Tuning a minibinder against the Caprin-1 dimerization domain

The target is a Caprin-1 dimerization domain-containing protein from Euteleostomi: MPSAMVGNNAVQSAIPDLGNGSHSEAMKQILSVIDKKVRNMEKKKSKLDDYQAKKNKGERLNQDQLEALSKYQEIINNLEFARELQKSFLALGQEVQKAVKKSARREQLQREEMEQRRLKTVLELQFLLDQLGDDHVRQDLKRPDATGSPLLTDADLASLDEFYKLVGPDRNCDVRLTDQYEEASLHLWELLEGRDKAVAGTTYKSLKDTLDKVLLSGYFDRAQTHQNGLCKEEEEEPEEQTPSEPGN

The starting design is a minibinder of 72 residues: RDGSREEARELFLETRRAIDEAGERAEEAARSPGSSASAEDREAALAEIRRLVERGRRLLEEEYRRFLEFDR

All structures here are computed rather than measured, as is every verdict on whether a substitution strengthens binding, weakens it or leaves it alone.

What does S4Y/T15E do in the binder's first helix? It brings a large predicted loss. In the starting design, binder S4 hydrogen bonds to target N78 and rests against target E74, while binder T15 lies on target I34. The candidate cannot be placed reliably on the target. Tyrosine may be too bulky for the serine's spot, and glutamate may put a charge against a nonpolar surface, but the two effects cannot be separated. The starting design remains the parent sequence, which is replaced only when a candidate improves on it.

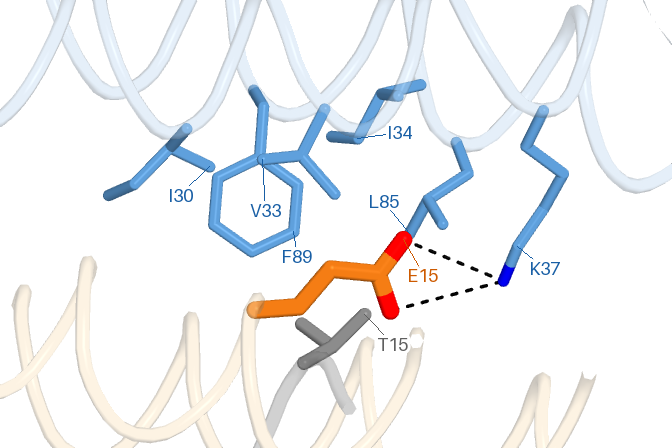
T15E near target I30, I34 and F89, with the old side chain in gray, the new one in orange and target residues in blue. Only one of the repeated predictions is pictured each time, with dashes for its possible hydrogen bonds; some don't hold up in repeat predictions, and the text doesn't count them.

How does L11Q/L59Y fare, with one substitution in each helix? The pair is predicted to destabilize the complex severely. Binder L11 sits among target K37, F81, A82 and L85, and binder L59 covers target S88, F89 and L92. With both replaced, no dependable binding mode emerges. Making one hydrophobic contact polar and enlarging the other could each be responsible.

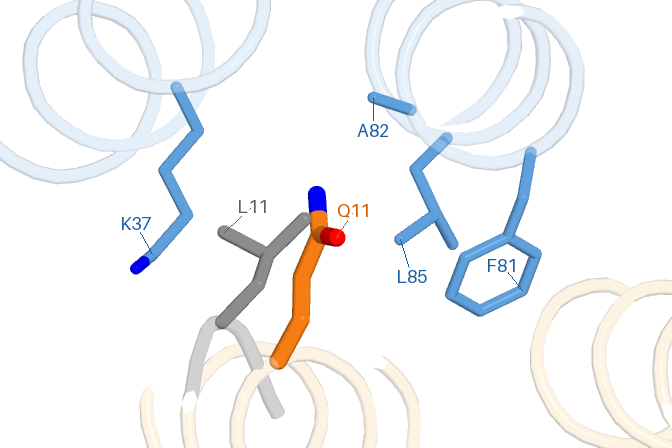
L11Q beside target K37, F81, A82 and L85.

What about A18L/A22T, farther along the first helix? This candidate gives a predicted loss. Binder A18 faces target I30 and binder A22 faces target A26, and the model is unsure where the altered binder sits. Alanine lets helices approach closely, so one or both larger side chains may hold them apart.

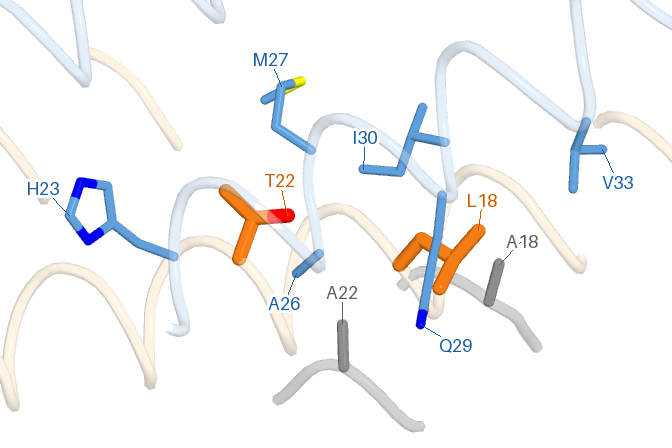
A18L and A22T with target A26, Q29, I30 and V33.

What happens with L59S alone? It is predicted to destabilize the complex. Where the binder's leucine reaches target S88, F89 and L92, serine only grazes S88. A small polar side chain probably leaves this largely hydrophobic patch uncovered.

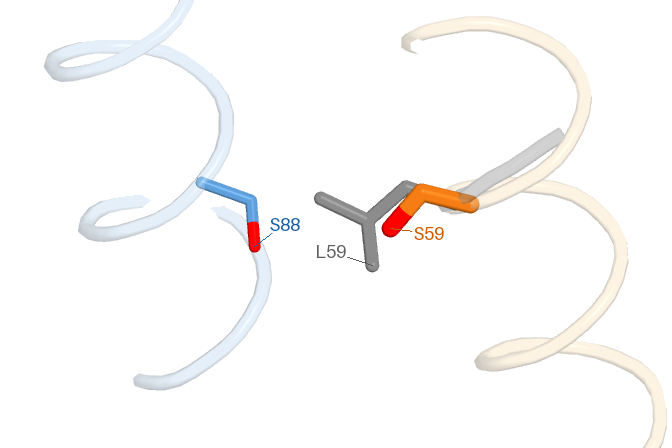
L59S near target S88, with the old binder superimposed on the new pose.

Does shortening an acidic side chain with E7D matter? Predicted binding is essentially unchanged, and the parent sequence stays. Binder E7, early in the first helix, forms a salt bridge with target K44, whereas aspartate merely brushes target N78. A hydrogen bond from binder D71 to target N77 also disappears. Neither interaction seems essential, perhaps because water competes well for such polar groups.

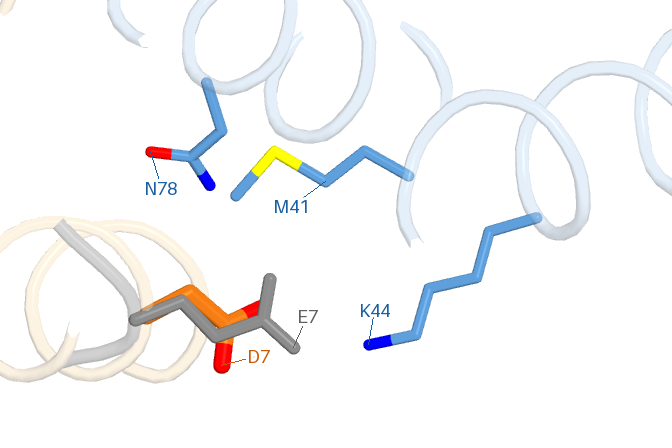
E7D with target M41, K44 and N78.

And the same shortening in the second helix, E63D? Here the result is a predicted gain, and D63 enters the parent sequence. Both acids hydrogen bond to target S88, touch target L85 and lie near the negative charge of target E84. Aspartate trades packing against S88 for packing against E84. The shorter side chain may hold the hydrogen bond with less loss of freedom, but the like charges remain close, and the contacts offer no clear explanation.

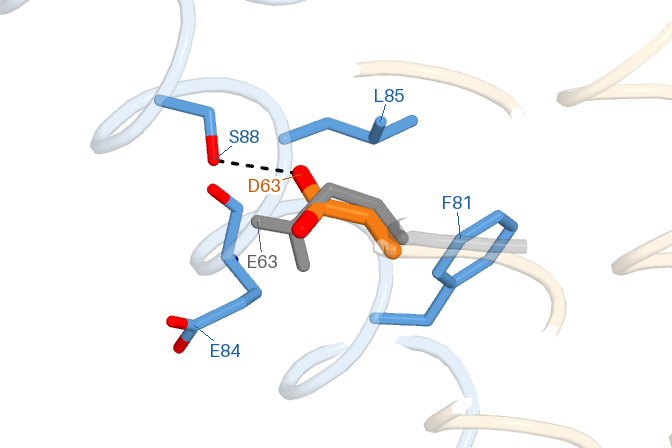
E63D beside target F81, E84, L85 and S88.

What follows from L11P/I49V? A large predicted loss follows, with no trustworthy model of the complex. Binder I49 has only marginal contact with target S22 and H23, while binder L11 fills the site between target K37, F81, A82 and L85. Proline lacks the backbone hydrogen bond donor that a helix relies on, so it is the likelier culprit, although it is not tested alone.

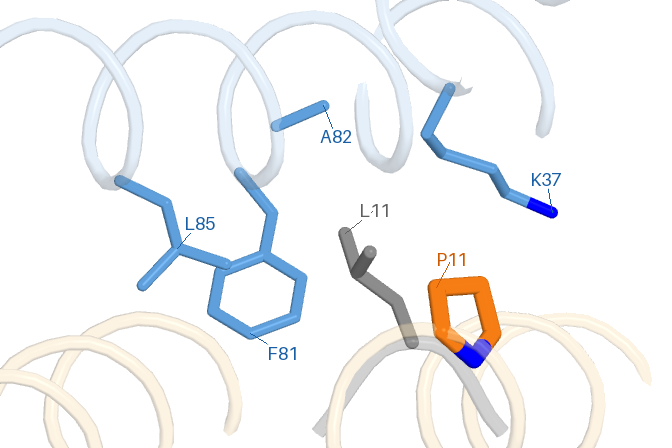
L11P among target K37, F81, A82 and L85, with the candidate superimposed on the earlier pose.

How does the complex respond to Y64N? This single substitution is predicted to destabilize it greatly. Binder Y64, in the second helix, leans on target F81, and the asparagine version finds no convincing position on the target. A short amide probably cannot replace the broad surface that one aromatic ring offers another. Even a residue with a lone partner can matter a great deal.

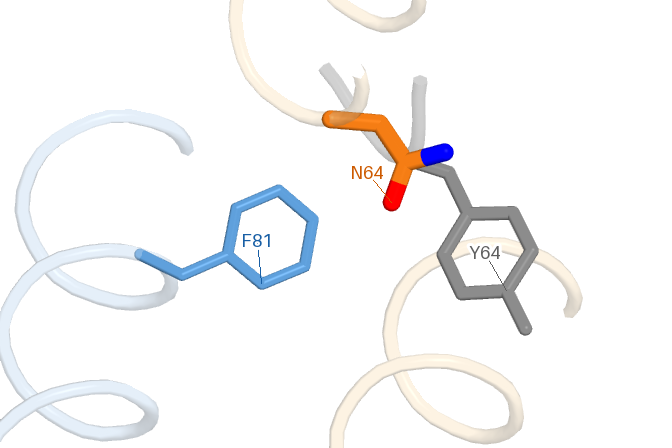
Y64N next to target F81.

What does L11F/G56S bring? It is predicted to stabilize the complex, and both substitutions join D63 in the parent sequence. Binder F11 keeps the leucine's contacts with target K37, F81, A82 and L85 and also reaches target I34. In the second helix, binder G56 scarcely meets target F89 and L92, but serine settles against F89. Both substitutions plausibly fill spare room, and neither can take the credit alone. The gain comes even though binder E7 now lies near the like charge of target E74.

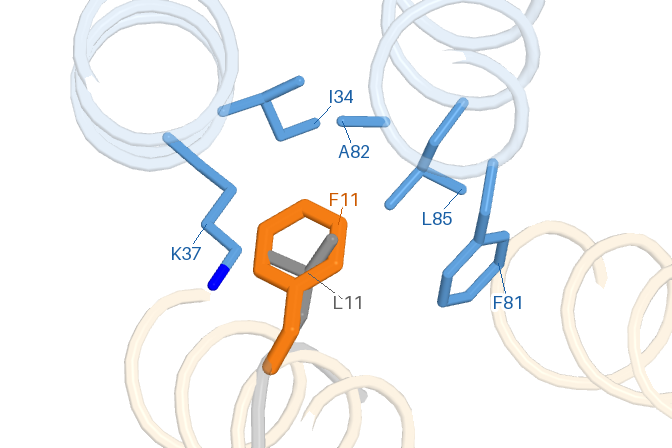
L11F among target I34, K37, F81, A82 and L85.

What is the effect of F67V, near the end of the second helix? The predicted loss is large. Binder F67 lies across target N77 and F81, whereas valine makes no consistent contact. The binder shifts, its S4 loses the hydrogen bonds to target N78, and its E7 leaves target M41. This suggests that the ring helps seat this whole end of the binder, including the neighboring helix.

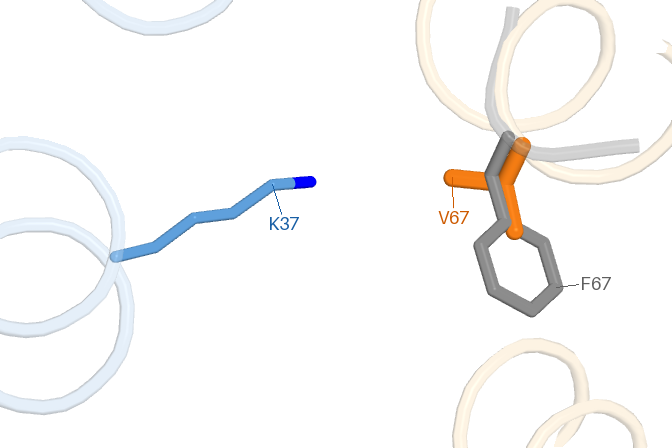
F67V with target K37, the old binder superimposed on the new pose.

Where does L60D lead? It leads to a steep predicted loss. Binder L60, in the second helix, rests on target L85, and the candidate has no reliable bound arrangement. Aspartate would have to shed water to sit against a leucine that offers nothing to its charge, which is a likely reason.

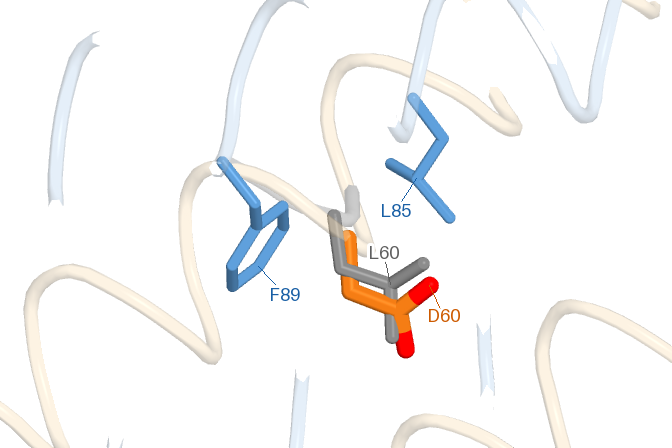
L60D near target L85 and F89, with the candidate superimposed on the earlier pose.

How about G3K/F11Q in the first helix? Together they are predicted to destabilize the complex strongly, leaving the binder's placement uncertain. Binder G3 only skims target E74, while binder F11 spans target I34, K37, F81, A82 and L85. Glutamine at position 11 has now appeared in two large predicted losses. That fits a need for a hydrophobic side chain there, though another substitution accompanies it each time.

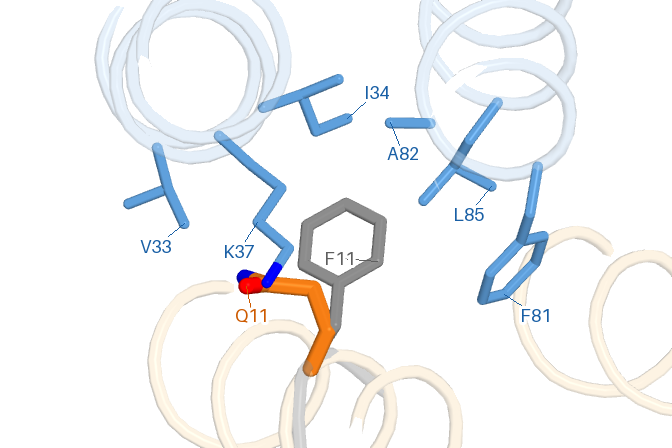
F11Q among target I34, K37, F81 and L85, with the candidate superimposed on the earlier pose.

What if leucine returns to position 11, in G3L/F11L? The answer is a predicted loss. Binder L3, like the glycine, hardly engages target E74. Binder L11 keeps most of the ring's partners but no longer reaches target I34. Binder E7 also gives up its salt bridge with target K37 and its packing against target M41 and N78. Since S56 is still present, the result hints that phenylalanine itself is useful, although an effect of G3L cannot be excluded.

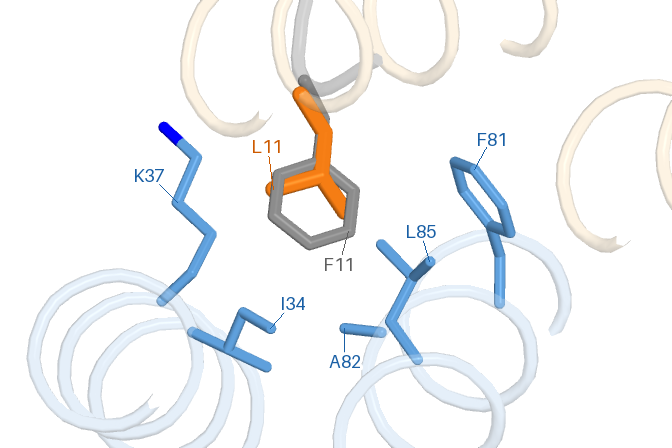
F11L with target I34, K37, F81, A82 and L85.

Does removing a charge with E7S make a difference? Predicted binding holds about level, so the parent sequence keeps E7. That glutamate now forms salt bridges with target K37 and K44 and touches target M41 and N78, but it also sits near target E74. Serine makes only glancing contacts, and elsewhere binder R55 picks up target L92. Lost attraction and relieved repulsion may cancel, or, as E7D also suggests, this position may simply contribute little.

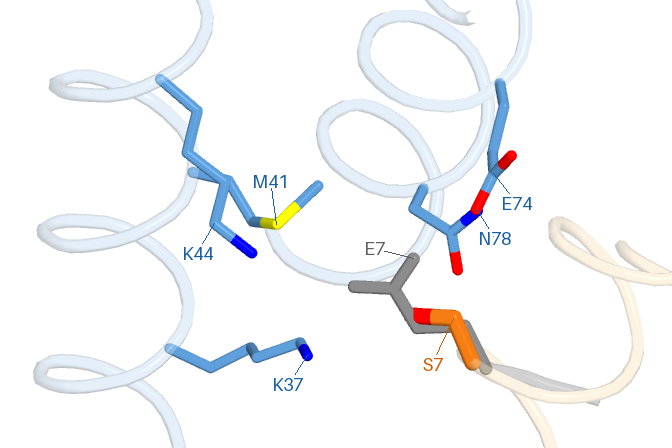
E7S with target K37, M41, K44, E74 and N78.

What does A29T/F67V do? It produces a large predicted loss. Binder position 29 stays at the fringe of target S22 with either side chain. This time binder V67 does touch target F81, but it misses target N77, and binder S4 and A8 lose their hydrogen bonds to target N78. F67V alone already gives a large predicted loss, so it probably accounts for this one too.

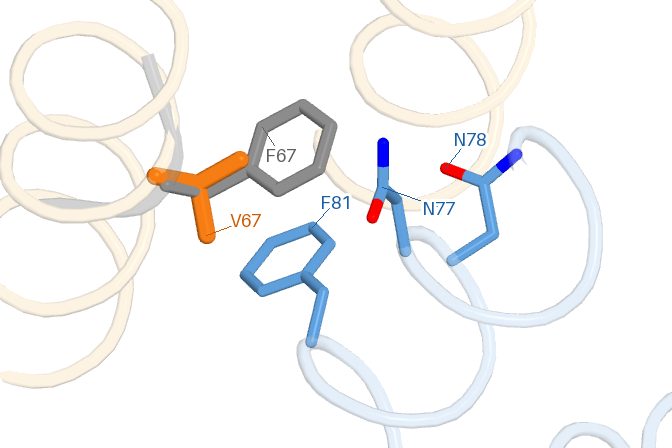
F67V beside target N77, N78 and F81.

How does R55M fare in the second helix? There is no appreciable predicted change, and it is not carried forward. Binder R55 forms a salt bridge with target E95, while methionine lies against target L92. The ionic contact and the hydrophobic one appear to be worth about the same here.

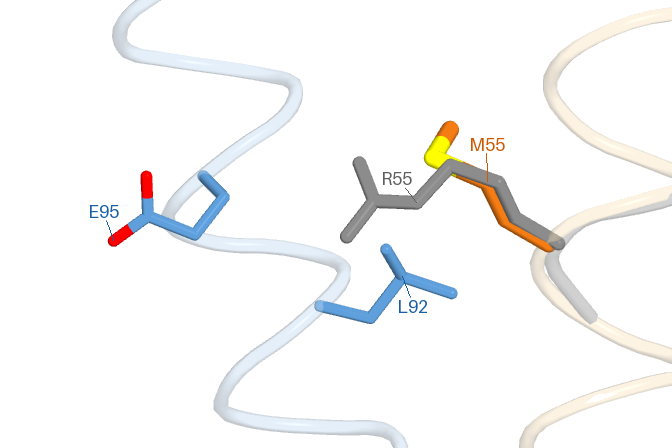
R55M with target L92 and E95.

What comes of L59W? It is predicted to destabilize the complex sharply. Binder L59 fits against target S88, F89 and L92, but with tryptophan the binder cannot be placed with confidence. Serine at this position also gives a predicted loss, so the site seems to need a hydrophobic side chain of the right size, and the double ring is probably too big.

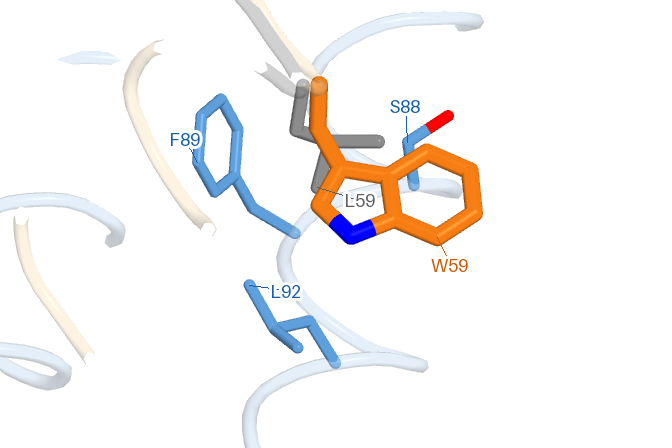
L59W beside target S88, F89 and L92.

The best design overall carries L11F/G56S/E63D, which add up to a large predicted gain over the start, and its complex is modelled with confidence: RDGSREEAREFFLETRRAIDEAGERAEEAARSPGSSASAEDREAALAEIRRLVERSRRLLEEDYRRFLEFDR

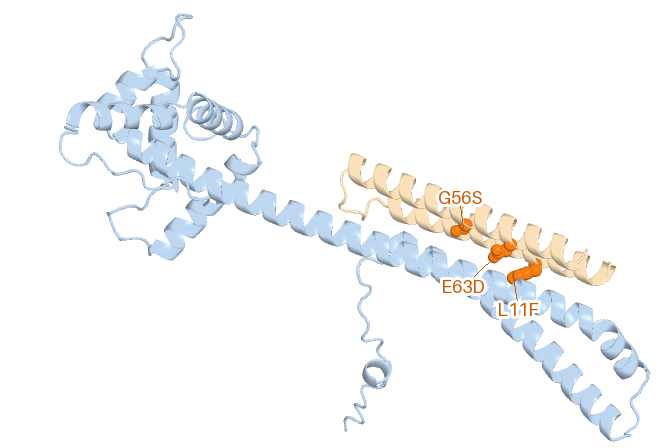
The whole final complex, with the target in pale blue, the binder in pale orange and the side chains of L11F/G56S/E63D as orange spheres.

For this target, the predictions favor two helices that cover the hydrophobic surface formed by target I30, I34, F81, L85, F89 and L92. Binder position 11 does best with phenylalanine, which reaches from target I34 to F81 and L85. Aromatic rings at binder positions 64 and 67 are favored against target F81, and leucines at binder positions 59 and 60 suit the stretch from target L85 to L92.

Around that core, the predictions favor compact binder side chains. Aspartate at 63 hydrogen bonds to target S88, serine at 4 does the same with target N78, and serine at 56 meets target F89, although its benefit is seen only together with F11. Paired substitutions also argue for keeping binder T15, A18 and A22. The salt bridges from binder positions 7 and 55 look replaceable.

The predictions argue against polar or charged residues in place of the core hydrophobic ones, proline within an interface helix, shrinking the rings beside target F81, and a very bulky side chain at binder position 59.